# Minibinder mutations against the FZ domain of Frizzled and smoothened-like protein Q

A phenylalanine on a β-strand, with leucine and isoleucine side chains nearby, marked the site on this target, the FZ domain of Frizzled and smoothened-like protein Q from *Dictyostelium discoideum*. All structures and outcomes here were predicted by a model, not measured in an experiment.

Target sequence: KLGGSCELIDSNSPCFSKLNYTNFYLQPGDSITQLNKNVSDIIRMLEFTTPECKPNAINIMCLKSYPKCETYNETLSNNTNIIFNLPSLPCNSICLKAETPCKIFIDNFIKDLSCNSNFSNGAPMFPINST

Starting binder, 65 residues: MDAEQRYVIRLVEALGSKKDFEDVIKEIKSLIAEAKANGDIKEYNELKRALKIGLRIYNRLFLRH

Modelled complex:
């Protein structure tokens, strides 16, 4: 098995039915159960934010935590196909729409929603130019 | 299995860590220099193709554009 996996966003996820796609990219070695719990904890904290912040923060939290899974096929010069998965990450501009109404809350309580955050593997969560 | 395939597989296996991916890139670059110095044209071309693929993935996944 090469790279990360495409996993289903099921009813155990706090983002179930909140995204326009059903499969997300899971980094190798990460736990769906732990991811679901971490996101649930953050969404519960967002109950204490303003009506302008809450829906935007939930949207971006779901997009960064459950990025759309895209499958790639590299055809090598020897005609071998190497198939692997990569996340389709939300653009920085989408993140900034959430950060602006939530700035005080993010700065003081939930740094994980910062548009400058990186995943544990070092990849930026919100690249300035999407590919 | 030729060098292109071996190193593309190693790159994909390293997607879970930017540092590990960078280490594979560095290894490929070192092997390219050795192949060039030894006149091993086949190995050189195979590794150059793997490097091109690796840099494309690196730019897509690990760099903020």
């Amino acid at each position: 098995k090469l790279g990360g996996s495409c996993e289903l966003i099921d009813s155990n996820s706090p983002c179930f039915s909140k995204l326009n796609y059903t499969n997300f990219y899971l980094q190798p070695g990460d736990s769906i159960t732990q991811l679901n719990k971490n996101v649930s904890d953050i969404i519960r904290m967002l109950e204490f934010t303003t009506p302008e912040c809450k829906p935007n923060a939930i949207n971006i939290m779901c997009l960064k935590s459950y990025p759309k899974c895209e499958t790639y096929n590299e055809t090598l010069s020897n005609n071998t196909n190497i198939i692997f998965n990569l996340p389709s990450l939300p653009c920085n501009s989408i993140c900034l729409k959430a950060e602006t109404p939530c700035k005080i809350f993010i700065d003081n309580f939930i740094k994980d929603l910062s548009c400058n955050s990186n995943f544990s593997n070092g990849a930026p969560m919100f690249p300035i130019n999407s590919t | 299995m030729d060098a292109e395939q071996r190193y593309v597989i190693r790159l994909v296996e390293a997607l879970g860590s930017k540092k590990d991916f960078e280490d594979v890139i560095k290894e490929i670059k070192s092997l390219i220099a050795e192949a060039k110095a030894n006149g091993d044209i086949k190995e050189y071309n195979e590794l150059k193709r793997a490097l091109k693929i690796g840099l494309r993935i690196y730019n897509r996944l690990f760099l903020r554009h």

The binder's first helix lay against target Leu76, Ile82 and Phe84. Its third helix reached target Tyr72, Glu74 and Pro87, and its tail followed the target loop from Cys115 to Asn129. Each design was made from, and compared with, the best one so far, called the reference.

## V8Y + R60N

This design ranked far lower than the starting binder. Val8 in the first helix had rested against target Leu76 and Ile82, and Arg60 in the third against target Tyr72. No reliable pose emerged, so crowding by the larger tyrosine remained only a possible explanation.

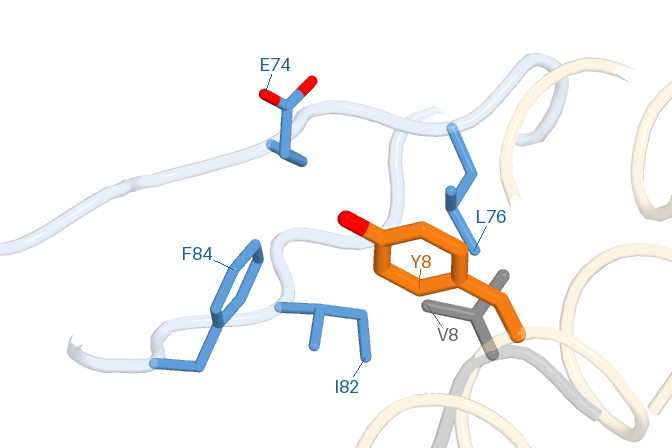
V8Y, with the old side chain in gray, the new one in orange, and target Glu74, Leu76, Ile82 and Phe84 in blue. Here and below, any dashes link polar atoms that lie close in one sampled model; the text follows the consensus of the predictions, so the two can differ.

## R64P

R64P left the ranking essentially unchanged. The tail arginine had formed a web of hydrogen bonds with the target loop around Asn116, whereas proline only grazed target Pro124. Either that web mattered little or new contacts compensated, including a salt bridge from binder Asp20 to target Lys1.

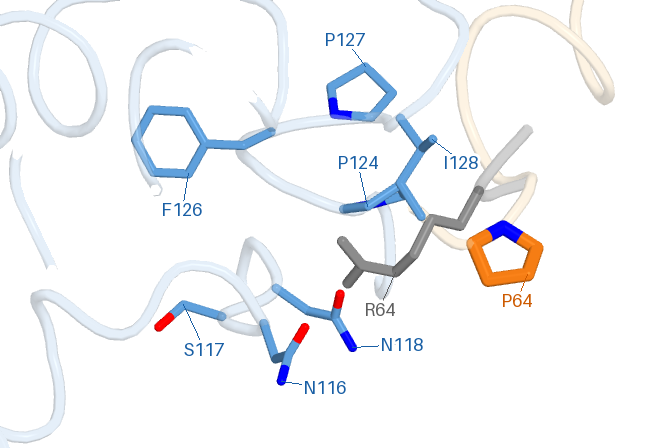
R64P beside target Asn116, Asn118, Pro124 and Ile128.

## Q5E + S17N

The pair was computed to be neutral. In the first helix, Glu5 kept glutamine's packing and its hydrogen bond to target Asn78, but not the bond to target Thr80. Loop residue 17 of the binder only brushed target Asn121, before and after.

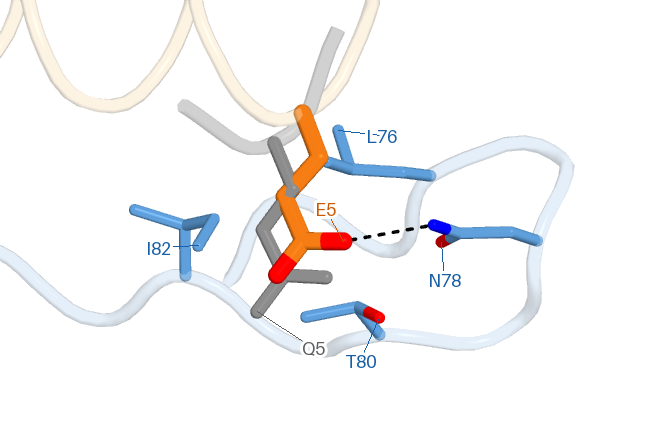
Q5E with target Leu76, Asn78 and Thr80.

## V12K + S17N

This design was expected to be a stronger binder and became the reference. Val12 in the first helix had touched target Leu2 and Phe84. Lysine kept the Phe84 contact and hydrogen-bonded to the backbone of target Ile83, as suits a long hydrocarbon stem with a polar tip. The binder's backbone also gained bonds to target Lys1. Binder Asn17 remained peripheral, which pointed to the lysine, although no design isolated it.

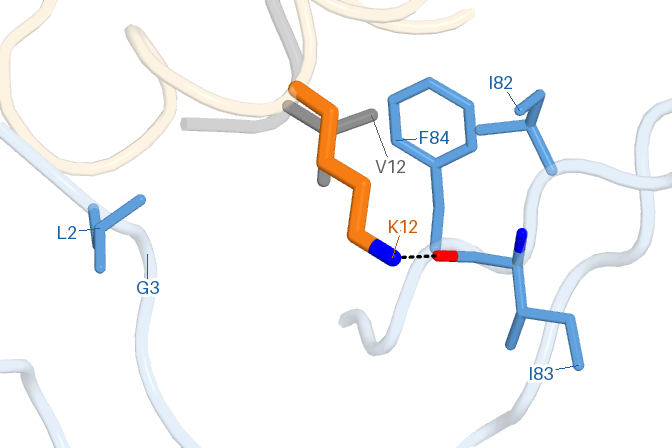
V12K near target Leu2, Ile83 and Phe84.

## I9F + L15T

By the score, these first-helix mutations were inferior. Phe9, like isoleucine, hardly reached target Ile82. Binder Thr15 still met target Phe84, but backbone bonds from binder residues 13, 15 and 16 to target Lys1 disappeared. Threonine, a poorer helix former, may have disturbed the helix end.

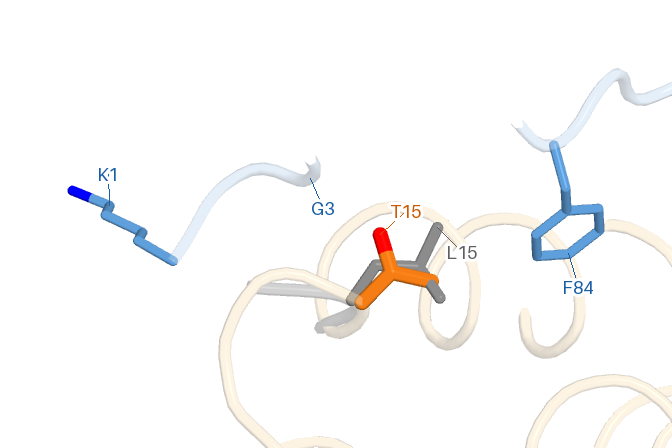
L15T with target Lys1, Gly3 and Phe84.

## R49Q + R56V

These third-helix mutations ranked level with the reference. Gln49 lost arginine's hydrogen bond to target Ser77, and Val56 gave up the salt bridge to target Glu74. Both links seemed dispensable, as polar contacts that compete with water often are.

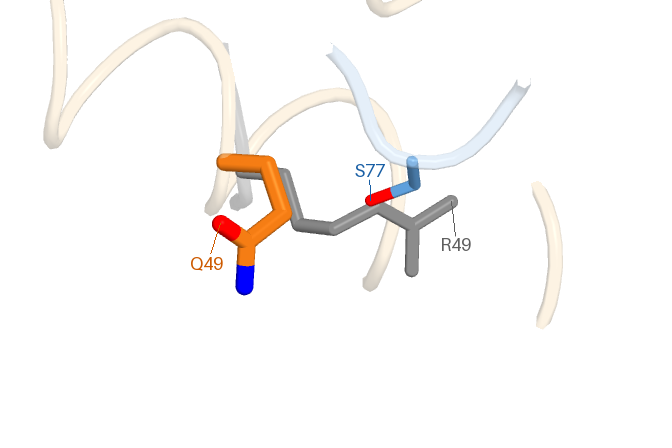
R49Q next to target Ser77.

## E4M + Q5S

A weaker binder was expected from this pair. Early in the first helix, Glu4 had hydrogen-bonded to the backbone and side chain of target Ser77, and methionine made neither bond. Binder Ser5 took over that role but abandoned glutamine's bonds to target Asn78 and Thr80, possibly a poor trade.

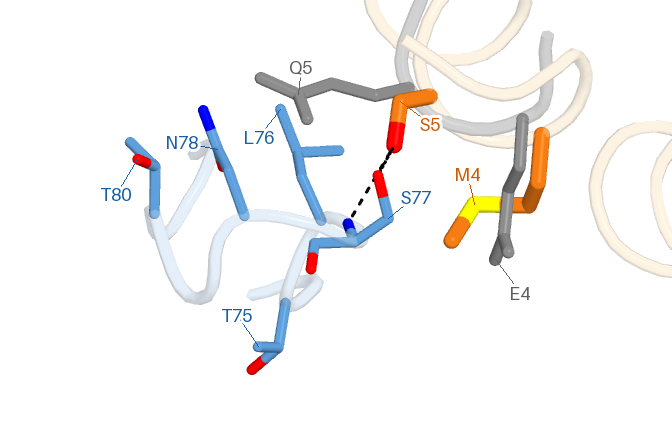
E4M + Q5S along target Leu76, Ser77, Asn78 and Thr80.

## I9Y + R64S

The combination was computed to be probably unfavorable. Binder Tyr9 packed more fully against target Ile82 than isoleucine had. In the tail, Ser64 lost arginine's bonds around target Asn116 while its backbone bonded to target Ile128 and Asn129. Since proline had been tolerated there, the contacts offered no clear cause.

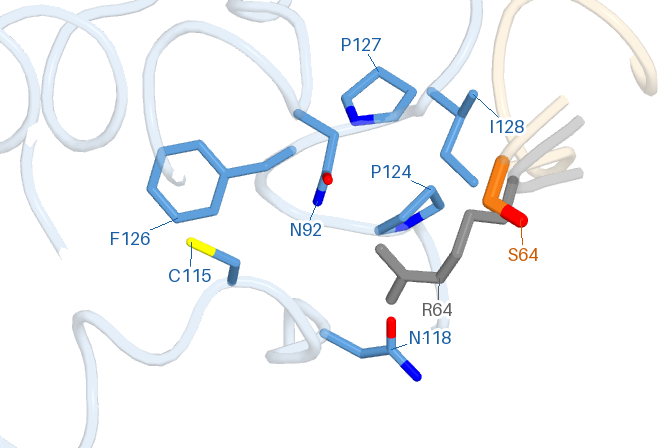
R64S with target Asn118, Pro124, Phe126 and Ile128.

## N17Y + L63M

The score hardly moved with these two loop mutations. Tyr17 settled against target Asn121, which asparagine had only skimmed, while binder Phe62 lost its contact there, perhaps cancelling any gain. Binder Met63, like leucine, stayed at the fringe near target Pro124.

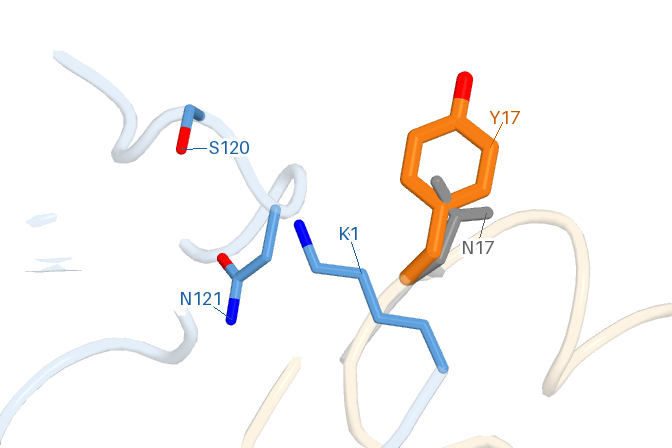
N17Y near target Lys1, Ser120 and Asn121.

## E4W + R60T

This design was far inferior by the score. It removed binder Glu4, which had bonded to target Ser77, and binder Arg60, which in this reference paired with target Glu70 and leaned on Leu86. The binder could not be placed confidently, and the two effects could not be separated.

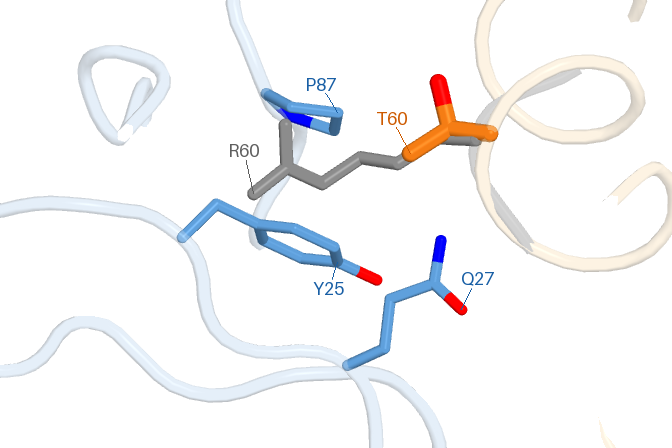
R60T, with the old binder laid onto the new pose, near target Tyr25, Gln27 and Pro87.

## Q5E + L61M

The design ranked slightly higher and was carried forward. Leu61 in the third helix had contacted only target Pro87, whereas the longer, flexible methionine also reached target Tyr25 and Leu86. Binder Glu5 again kept the bond to target Asn78 and lost that to Thr80. The wider hydrophobic contact was a plausible, unproven source of the gain.

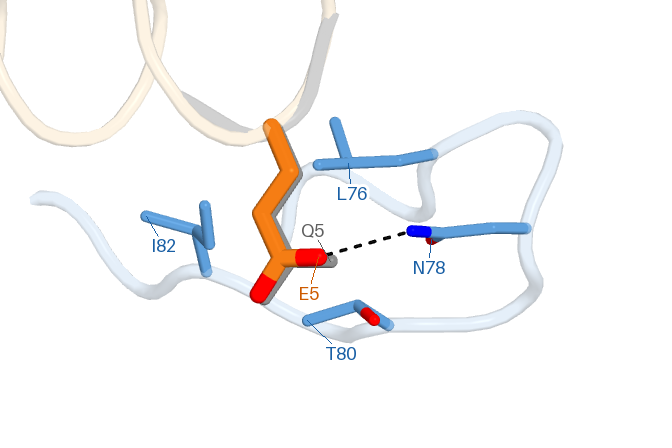
Q5E beside target Leu76, Asn78, Thr80 and Ile82.

## E4S

E4S alone was computed to be slightly favorable, giving a new reference. Serine kept both of glutamate's hydrogen bonds to target Ser77 while shedding the contact with target Leu76. Binder Asp2 newly engaged target Asn78, suggesting that the short side chain let the start of the helix settle against this loop.

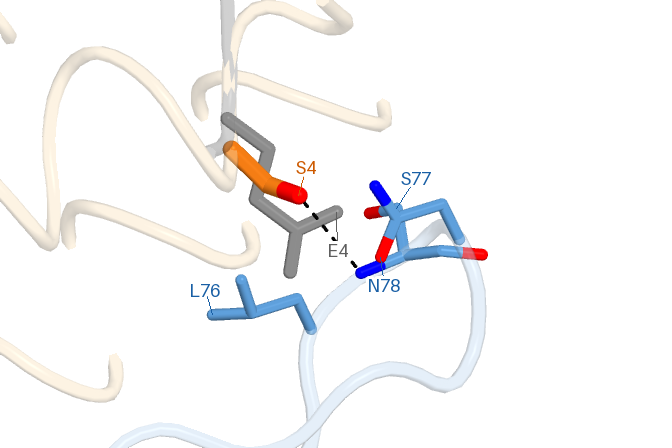
E4S with target Leu76, Ser77 and Asn78.

## R60W + M61W

With two tryptophans in the third helix, the design was expected to be a much weaker binder. They retained the old contacts with target Tyr25, Tyr72, Leu86 and Pro87 and added others. However, binder Glu13 and Gly16 lost their backbone bonds to target Lys1, so the bulk may have shifted the first helix.

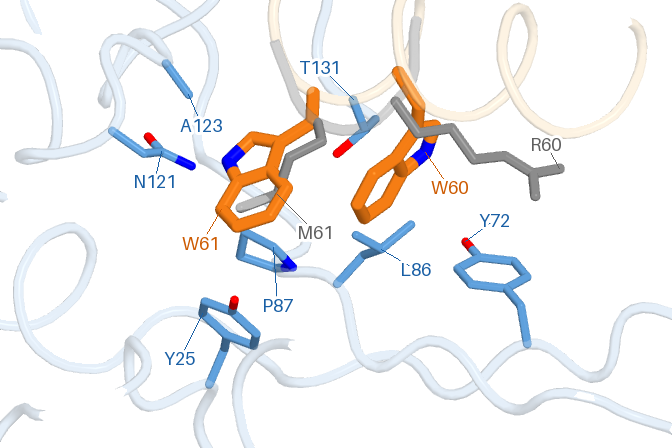
R60W + M61W among target Tyr25, Tyr72, Leu86 and Pro87.

## K12I + G16D

These mutations ranked lower. Binder Ile12 touched target Leu2, Ile82 and Phe84 but could not supply lysine's hydrogen bond to the Ile83 backbone. Just past the first helix, Asp16 lost glycine's backbone bond to target Lys1. Extra hydrophobic contact apparently did not repay those losses.

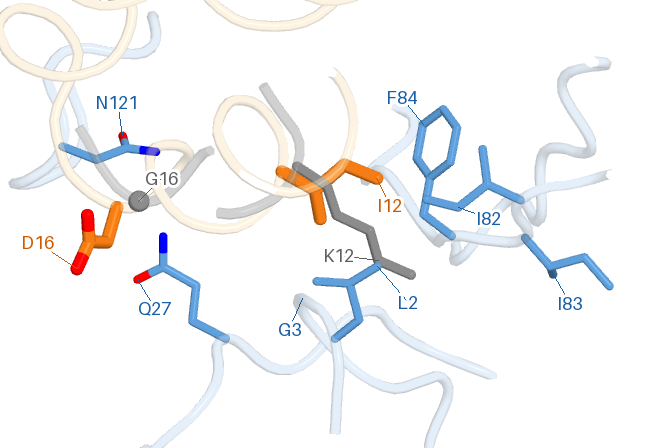
K12I + G16D with target Leu2, Ile82, Ile83, Phe84 and Asn121.

## N17A + F62G

This pair was computed to be strongly unfavorable, and no dependable pose was found. Binder Asn17 had made only glancing contacts, while Phe62 had lain against target Asn121 and Ala123. Glycine removed that ring and may also have loosened the end of the third helix.

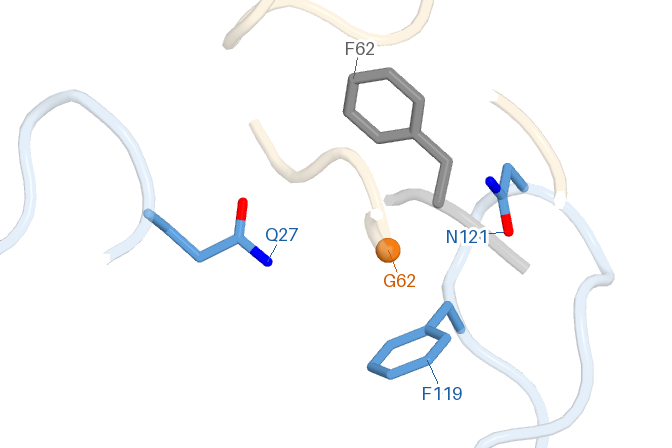
F62G, with the old binder superposed on the new pose, near target Gln27, Phe119 and Asn121.

## R60M

R60M ranked about even with the reference. Methionine lay against target Tyr72 and Leu86 just as arginine had, implying that this position used the long aliphatic chain more than the charge.

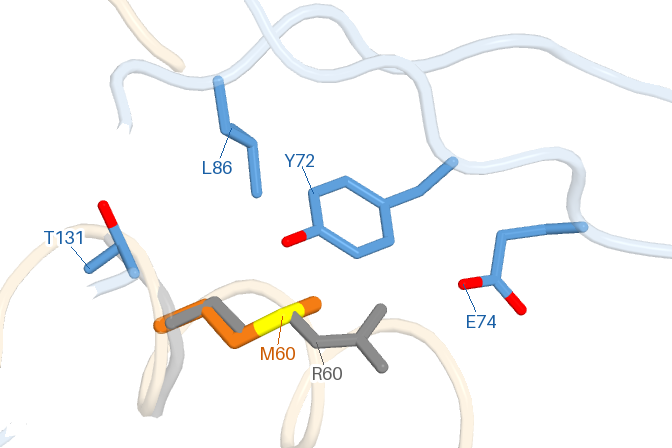
R60M beside target Tyr72, Glu74 and Leu86.

## E5T

No real change in binding was expected from E5T. Threonine preserved glutamate's contact with target Leu76 and its hydrogen bond to target Asn78, so a negative charge appeared unnecessary here.

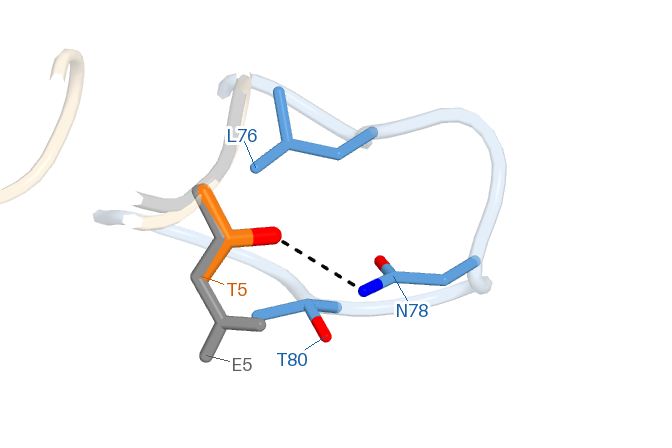
E5T with target Leu76, Asn78 and Thr80.

## G16Q + M61E

The design ranked far lower and adopted a different pose. Binder Gln16 touched target Leu2 in place of glycine's backbone bond to Lys1. Binder Glu61 hydrogen-bonded to target Gly4 and Tyr25 but lost methionine's contact with Pro87. A carboxylate may have been ill suited to that largely nonpolar patch.

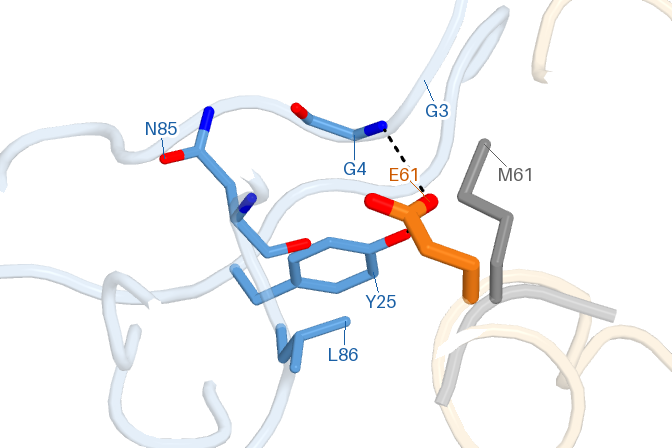
M61E, with the old binder laid onto the new pose, near target Gly4, Tyr25 and Leu86.

## F62W + R64L

By the score, this pair was greatly inferior, and its pose was uncertain. Binder Phe62 had fitted against target Asn121 and Ala123, and binder Arg64 had bonded along the same loop. Given the earlier tolerance of R64P, an oversized ring at position 62 was the likelier cause, though it was not tested alone.

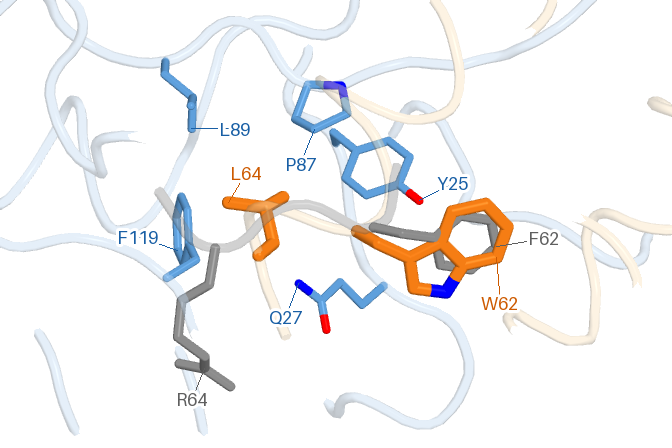
F62W + R64L, with the old binder superposed on the new pose, near target Tyr25, Pro87 and Phe119.

## The final design: E4S + Q5E + V12K + S17N + L61M

The best design overall was the reference established by E4S. It ranked far higher than the start, and its interface was predicted with confidence.

Final sequence: MDASERYVIRLKEALGNKKDFEDVIKEIKSLIAEAKANGDIKEYNELKRALKIGLRIYNRMFLRH

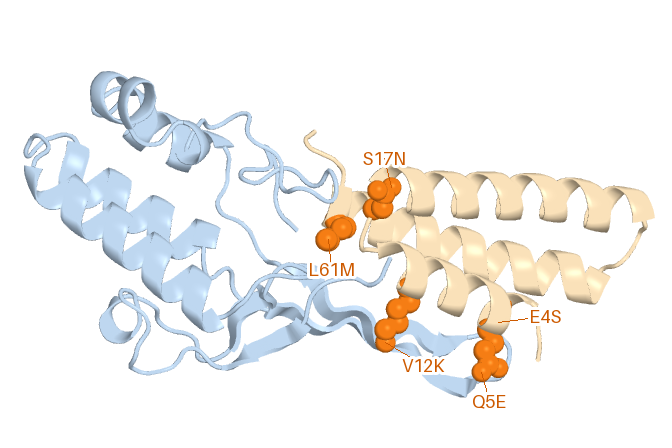
The final complex, with the target in pale blue, the binder in pale orange and the mutated side chains as orange spheres.

## What the target wanted from a binder

The predictions favored a hydrophobic center edged with hydrogen bonds. Binder Val8, Ile9, Leu15 and Ile57 covered target Leu76, Ile82, Phe84 and Leu86. The best designs combined this with a lysine at binder position 12 reaching the target backbone, glycine at 16, a long chain such as arginine or methionine at 60, methionine at 61 and phenylalanine at 62. Facing target Ser77 and Asn78, they favored a small hydrogen-bonding residue at binder position 4 and accepted glutamine, glutamate or threonine at 5. The binder's arginines at 49, 56 and 64 were replaceable in some designs.

The predictions argued against large aromatics at binder positions 4, 8, 60 and 61, short polar residues at 60, an acid at 61, glycine or tryptophan at 62, and disturbing the end of the first helix near target Lys1. These warnings all came from paired mutations, so the blame on any single residue remained an inference.